# Editing a nanobody against a bacterial PepSY domain-containing protein

A tryptophan on a β-strand marked the binding site on the target, a bacterial PepSY domain-containing protein. Around it lay charged strand residues and, farther across the site, a patch where helix met sheet.

Target sequence: MPDRTTLCVGDRIRLLAVPACDLAQREREIAAGNVNPNATATVIERIIANDPIVTIERVDKFGAAWFEVEFAEADGIHYHSLTILDDESWERLDP

Starting nanobody: QVQLQESGGGLVQAGGSLRLSCAASGSIIDFALSGWYRQAPGKEREFVAGITIFGRTIYADSVKGRFTISRDNAKNTVYLQMNSLKPEDTAVYYCAVGVGRYLSLNDLRGDGGLYWGQGTQVTVSS

Predicted starting complex, target first:
Amino acid sequence: MPDRTTLCVGDRIRLLAVPACDLAQREREIAAGNVNPNATATVIERIIANDPIVTIERVDKFGAAWFEVEFAEADGIHYHSLTILDDESWERLDP
Amino acid sequence: QVQLQESGGGLVQAGGSLRLSCAASGSIIDFALSGWYRQAPGKEREFVAGITIFGRTIYADSVKGRFTISRDNAKNTVYLQMNSLKPEDTAVYYCAVGVGRYLSLNDLRGDGGLYWGQGTQVTVSS
């Protein structure tokens, strides 16, 4: 199982899939009638479709590894910050 | 549990300046997103400014060039420097922070998993 605690700033990972918990959360938001069920799942699907390789840009003081992506939209550039899970949804790339 | 404490609001003359502060406590992870919203009487709460843990900032068009958001990660504190204040800036200003795995800078709405402060009143007299 991939372990996010071994990641350092500058490490590259490949996103392989949407985590199961994010898919379940999206389904719950849809069932609750959220007008914009913009869950983590949707952003991860877009990252995978566009370029699944992302760079770890910060490891916070609690060990969470973060990356940021940007997408151009009609109203400008949108920025999304994500941390990863200890699951099979990603893999570390060798330098 | 995240707790937010805003300060720095008050009454100021048009053209003046105020600096708002928002101190966050109780989180077991750094928050990746921080921002300010404001709500004038009879209006919907509107986005003012946001900043990521990486230092990336975004501003509403109505405040660009006049307001500056910043953060001090060591103090878990977010600041909003408000210059050249106008009567139209009169509102209750709310600090918002996002904790969790996914946050959108451009989606700083309360229904996206944000923690909100109690608000601080800013009043700009003409």

All structures were computed, and changes in binding reflected a model's assessment of each interface rather than measurements. Numbering is sequential along each chain, not an antibody scheme.

Initially, the nanobody's CDR1 and CDR2 loops lay near that tryptophan, Trp66, while CDR3 paired its backbone with the target's Tyr79, Ser81 and Thr83. Each mutant was made from the best design so far and replaced it only upon a predicted improvement.

## 1. A32D and F54H

With A32D and F54H, predicted binding came out about equal to the starting design's. In CDR1, Asp32 traded alanine's contact with the target's Trp66 for a salt bridge to Arg58. In CDR2, Phe54 had covered the target's Glu57, Arg58, Trp66, Phe67 and Glu68, whereas histidine retained only Arg58. Gain and loss may have cancelled.

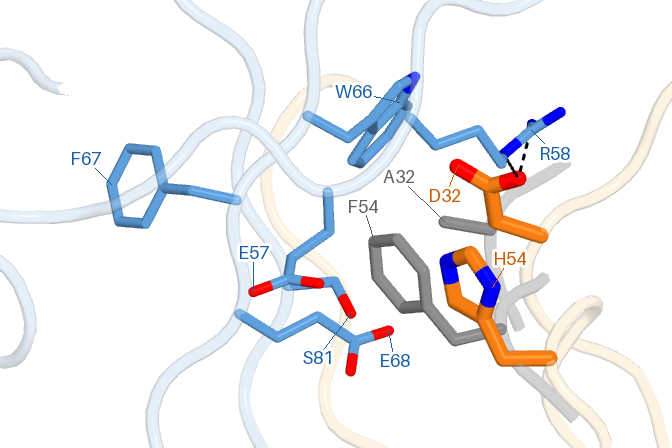
F54H and A32D near the target's Arg58, Trp66 and Glu68, with old side chains gray, new ones orange and target residues blue. Only one of the repeated predictions is pictured each time, with dashes for its possible hydrogen bonds; a bond that most other predictions lack is treated as absent in the text.

## 2. F54D and S104G

F54D with S104G made for a much worse predicted binder, with no reliable pose. Aspartate replaced a broadly packed ring with negative charge near the target's Glu57 and Glu68, plausibly causing repulsion. CDR3's Ser104 had only grazed the target, although glycine might have loosened the loop.

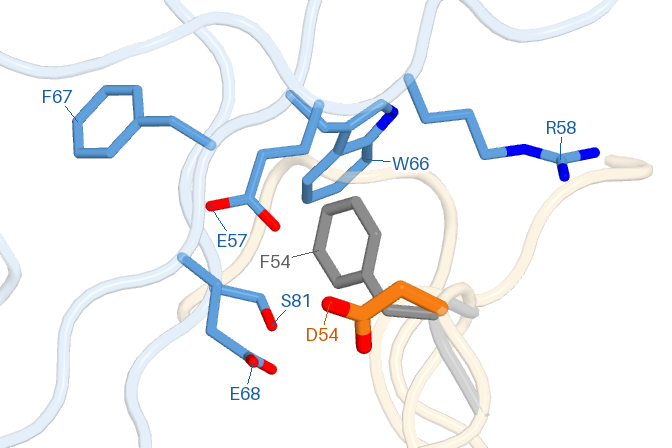
F54D, overlaid on the earlier pose, near the target's Glu57, Arg58 and Glu68.

## 3. A32I and T52R

The A32I/T52R mutant was predicted to bind more loosely and could not be placed confidently. Ala32 had rested against the target's Trp66, and CDR2's Thr52 had skimmed Glu68 and Ser81. Arginine could in principle pair with that glutamate, but either larger side chain may have lacked room.

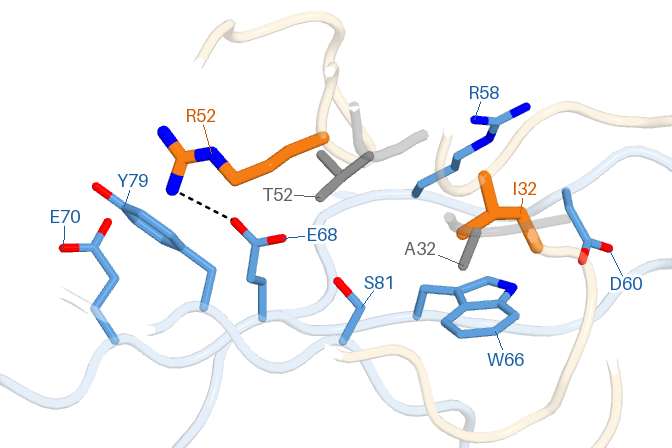
T52R and A32I near the target's Trp66, Glu68 and Ser81.

## 4. D30R and F54Y

With D30R and F54Y, modelled binding came out far weaker, and the pose was uncertain. CDR1's Asp30 had formed a salt bridge with the target's Lys61, despite lying near Asp60. Arginine reversed that charge, while tyrosine added a hydroxyl to the closely packed ring at position 54; either could have been disruptive.

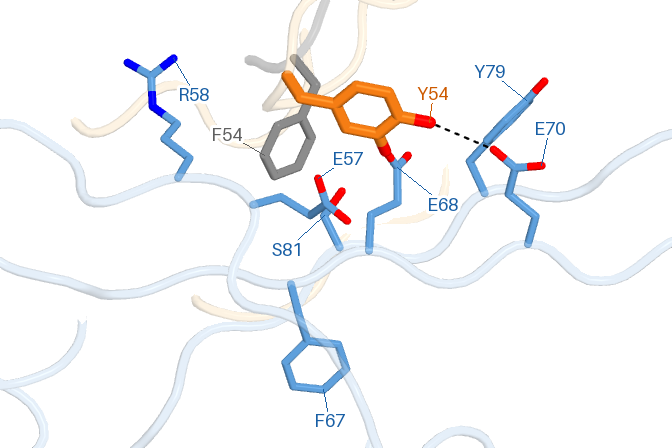
F54Y near the target's Glu57, Arg58 and Glu68.

## 5. A32L and G100D

A32L with G100D made for a worse predicted binder. Ala32 had packed against the target's Trp66, which CDR3's Gly100 also brushed. The mutant had no dependable pose, so crowding of the tryptophan by leucine or aspartate remained only a possibility.

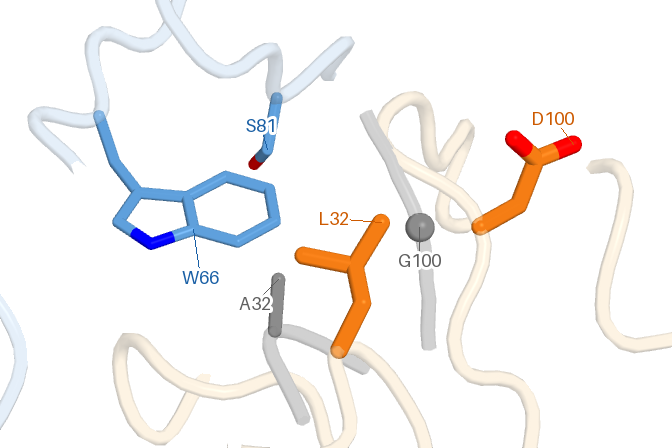
A32L and G100D beside the target's Trp66 and Ser81.

## 6. R56E and Y102R

The R56E/Y102R mutant was expected to bind more loosely, and its placement was unresolved. In CDR2, glutamate put a like charge where Arg56 had paired with the target's Glu68. In CDR3, Tyr102 had nestled among the target's Ala39, Thr40, Val43, His80 and Leu82, a largely nonpolar pocket probably ill suited to arginine.

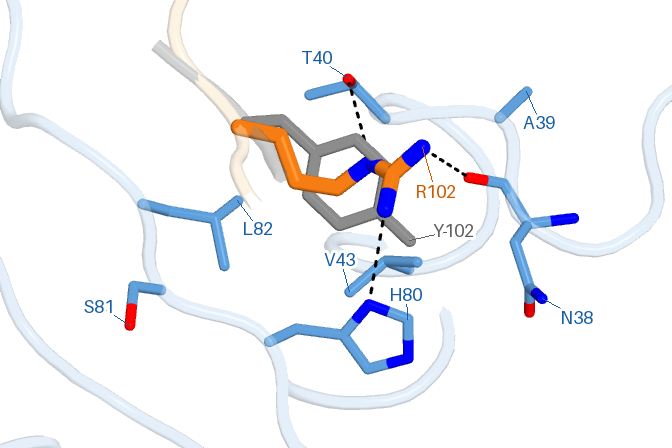
Y102R among the target's Ala39, Thr40, Val43, His80 and Leu82.

## 7. F54Q and R101S

With F54Q and R101S, computed binding came out much weaker, without a trustworthy pose. Glutamine offered less nonpolar surface than Phe54. CDR3's Arg101 had formed a salt bridge with the target's Asp22 and packed against Thr83 and Leu85, roles for which serine lacked the charge and reach.

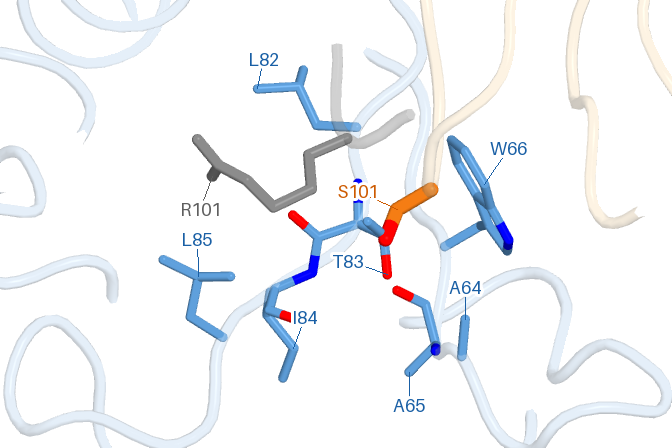
R101S, overlaid on the earlier pose, near the target's Thr83 and Leu85.

## 8. Y102W and D107N

Y102W with D107N left predicted binding essentially unchanged. Tryptophan gave up tyrosine's pocket contacts and only brushed the target's His80 and Ser81, while position 107 in CDR3 remained unengaged. The nanobody's Thr52 gained a hydrogen bond to the target's Glu68, but the contacts did not clearly explain the tolerance.

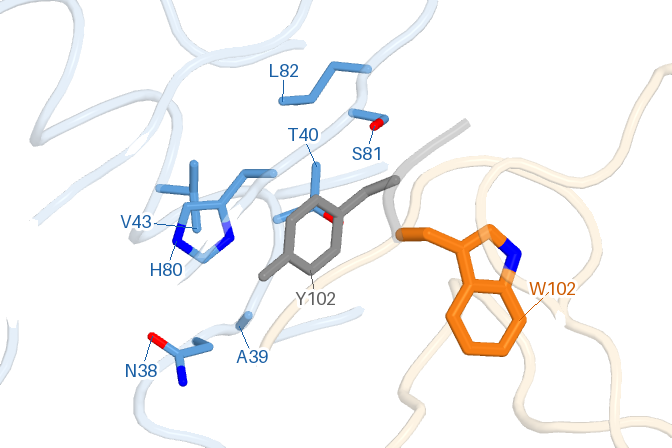
Y102W near the target's Val43, His80 and Ser81.

## 9. F54Y and S104T

The F54Y/S104T mutant was predicted to be a looser binder and found no convincing pose. Threonine added a branch at a position of slight contact. Tyrosine at position 54 had now accompanied two setbacks, suggesting an unwelcome hydroxyl, although it was never tested alone.

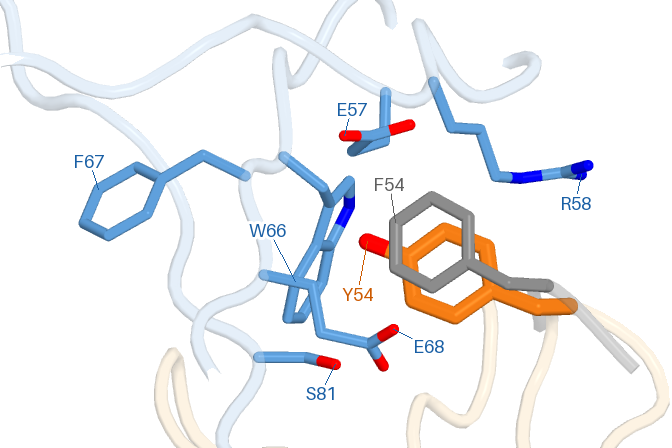
F54Y against the target's Arg58, Trp66 and Glu68.

## 10. I53V and F54L

With I53V and F54L, predicted binding came out far stronger, and this became the best design so far. Ile53 had leaned on the target's Arg58; valine instead packed against Trp66 and hydrogen-bonded to Arg58 through its backbone. Leu54 kept contact with the target's Glu57, Arg58 and Glu68 but left Trp66 and Phe67.

The nanobody's Thr52 also gained a hydrogen bond to the target's Glu68, while Asp30 lost its Lys61 salt bridge and engaged Arg58. Together, the smaller nonpolar side chains may have let CDR2 settle more closely.

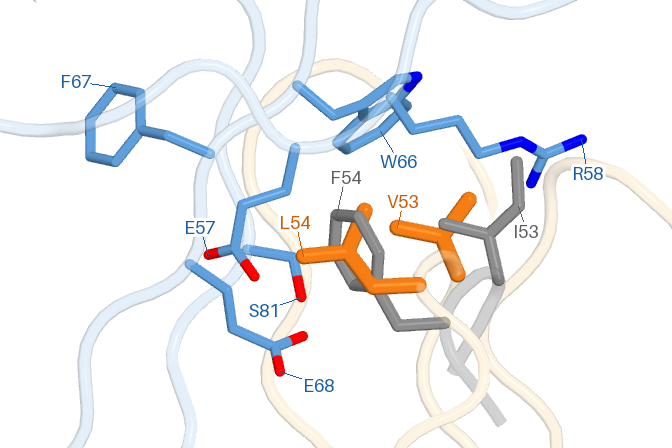
F54L and I53V against the target's Glu57, Arg58, Trp66 and Glu68.

## 11. F31W and T52E

F31W with T52E made for a worse predicted binder. CDR1's Phe31 had packed against the target's Asp60, Lys61 and Phe62, whereas tryptophan made no lasting contact. Glu52 replaced the hydrogen bond to the target's Glu68 with a probably repulsive like charge, and Val53 lost its hold on Arg58 and Trp66.

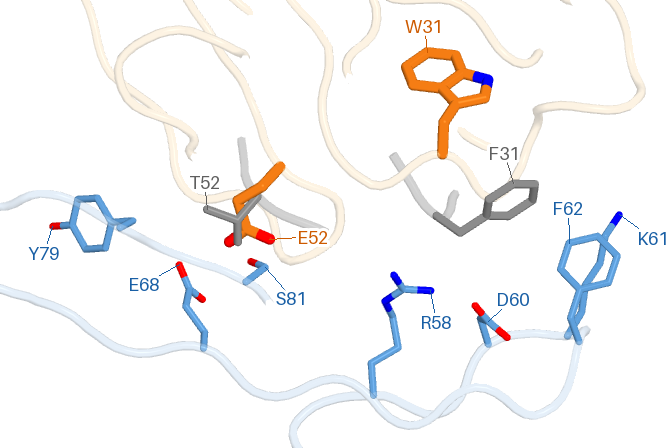
F31W and T52E near the target's Asp60, Lys61, Phe62 and Glu68.

## 12. F31H, L54K and R101P

The F31H/L54K/R101P mutant was expected to bind far more loosely and could not be positioned reliably. Histidine and lysine made two nonpolar contact residues polar. Proline removed Arg101's charge, which had paired with the target's Asp22, and the backbone NH available for strand pairing at Thr83.

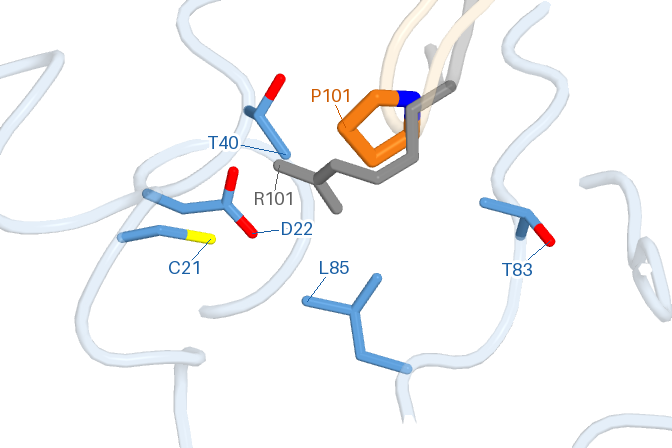
R101P near the target's Asp22, Thr83 and Leu85.

## 13. L54F and G100R

With L54F and G100R, modelled binding came out much weaker. The restored phenylalanine touched more of the target than leucine had, including Trp66 and Phe67, but the pose shifted and the nanobody's Thr52 lost its hydrogen bond to Glu68. Arg100 found no steady partner. Added bulk at either position may have displaced the loops.

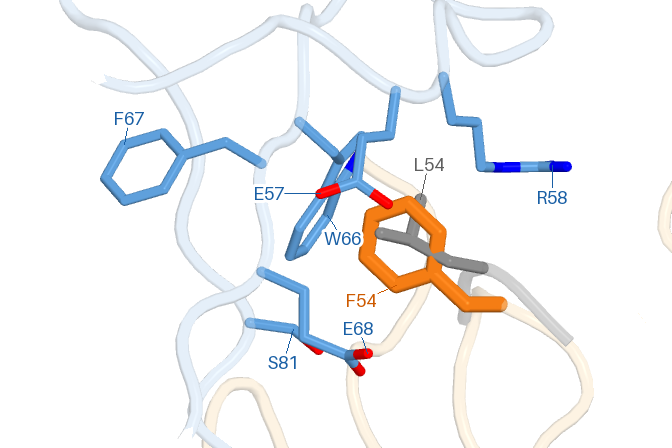
L54F against the target's Arg58, Trp66, Phe67 and Glu68.

## 14. R101Y, L103W and N106T

R101Y, L103W and N106T made for a far worse predicted binder, again with a shifted pose. Tyr101 lost the salt bridge to the target's Asp22 and the backbone pairing with Thr83. Trp103 lost leucine's contacts with the target's Trp66 and Ser81, and Thr106 left His78. The large rings may have pushed CDR3 off the strand.

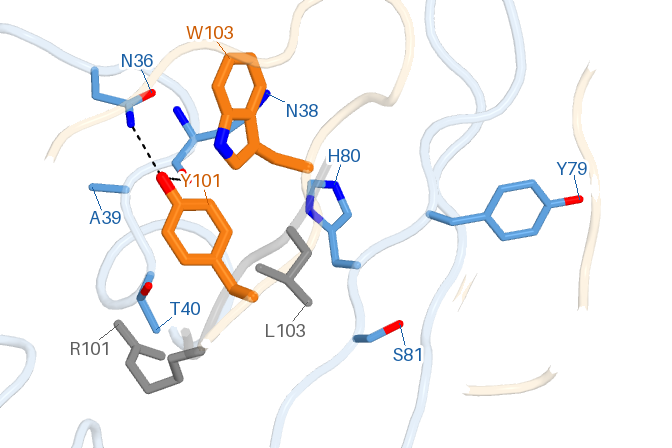
R101Y and L103W, with the old binder overlaid on the new pose, near the target's Tyr79, His80 and Ser81.

## 15. N106Q and D107P

The N106Q/D107P mutant was predicted to bind more tightly and became the best design so far. Gln106 kept asparagine's packing against the target's His78 and added a hydrogen bond to it from its own backbone. Pro107 just reached the target's Asn38, where aspartate had made no steady contact, and may have stiffened CDR3 in a useful shape.

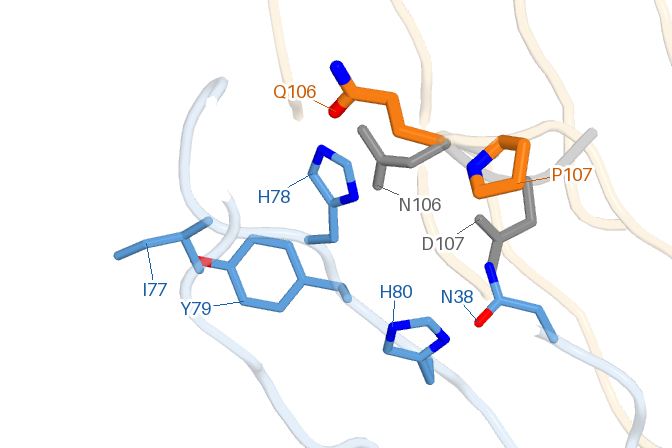
N106Q and D107P near the target's His78 and Asn38.

## 16. I28S, S34M and S104A

With I28S, S34M and S104A, computed binding came out stronger, and all three edits were carried forward. CDR1 positions 28 and 34 had no steady target contact before or after, and Ala104 touched the target's His80 more lightly than serine had. Elsewhere, Phe31 gained packing against the target's Arg58, and Arg109 against Ala39, suggesting an indirect effect on loop shape.

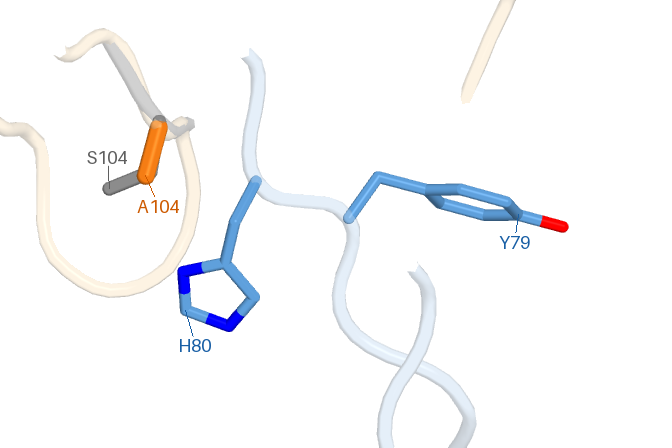
S104A beside the target's Tyr79 and His80.

## 17. D30S and F31R

D30S with F31R made for a worse predicted binder. Ser30 hydrogen-bonded through its backbone to the target's Arg58, which aspartate had by then only grazed. Arg31 formed a salt bridge with the target's Asp60 but surrendered phenylalanine's packing on Arg58 and Lys61. The new polar bonds perhaps could not repay that loss.

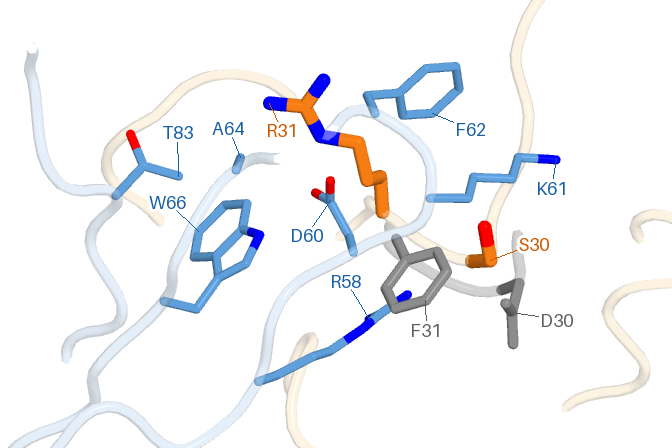
F31R and D30S near the target's Arg58, Asp60, Lys61 and Phe62.

## 18. D30Y and Y102F

The D30Y/Y102F mutant was expected to bind far more loosely. Tyr30 packed against the target's Asp60, Phe62 and Trp66, possibly displacing Phe31, which lost Arg58 and Asp60. Phe102 stayed in the pocket but lost contact with the target's Ala39 and the hydrogen bond to His80. Since Trp102 had been tolerated without that bond, its loss alone was an uncertain explanation.

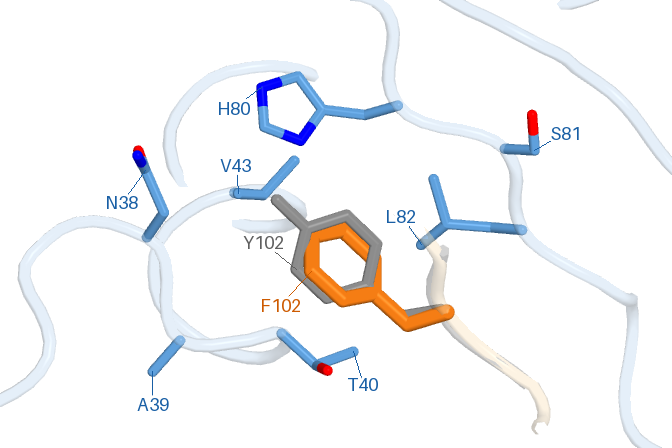
Y102F among the target's Ala39, Thr40, Val43, His80 and Leu82.

## The final design and the target's preferences

The best design overall was mutant 16, carrying I28S, S34M, I53V, F54L, S104A, N106Q and D107P. Its interface was modelled confidently, and it was predicted to bind far better than the starting nanobody.

Final sequence: QVQLQESGGGLVQAGGSLRLSCAASGSSIDFALMGWYRQAPGKEREFVAGITVLGRTIYADSVKGRFTISRDNAKNTVYLQMNSLKPEDTAVYYCAVGVGRYLALQPLRGDGGLYWGQGTQVTVSS

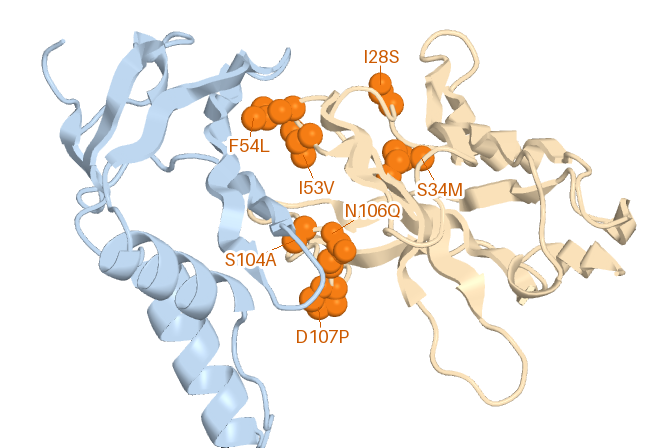
The final complex, with the target pale blue, the nanobody pale orange and side chains that differ from the start as orange spheres.

Because edits always came in groups, individual preferences remained inferences. Around the target's Arg58 and Trp66, the predictions favored phenylalanine at nanobody position 31 and the compact nonpolar pair Val53 and Leu54. The target's Glu68 was well served by a small hydrogen-bonding residue at position 52 and a positive charge at 56.

In CDR3, they favored Arg101 opposite the target's Asp22, Leu103 against Trp66, and backbone pairing with Ser81 and Thr83. Position 102 suited an aromatic residue, with tyrosine filling the pocket by the target's Val43, His80 and Leu82. Gln106 and Pro107 together suited the end near the target's His78.

The predictions argued against acidic residues facing the target's Glu68, bulky additions at nanobody positions 30, 32, 52, 100 and 103, charge or tyrosine at 54, and replacing Phe31 or Arg101.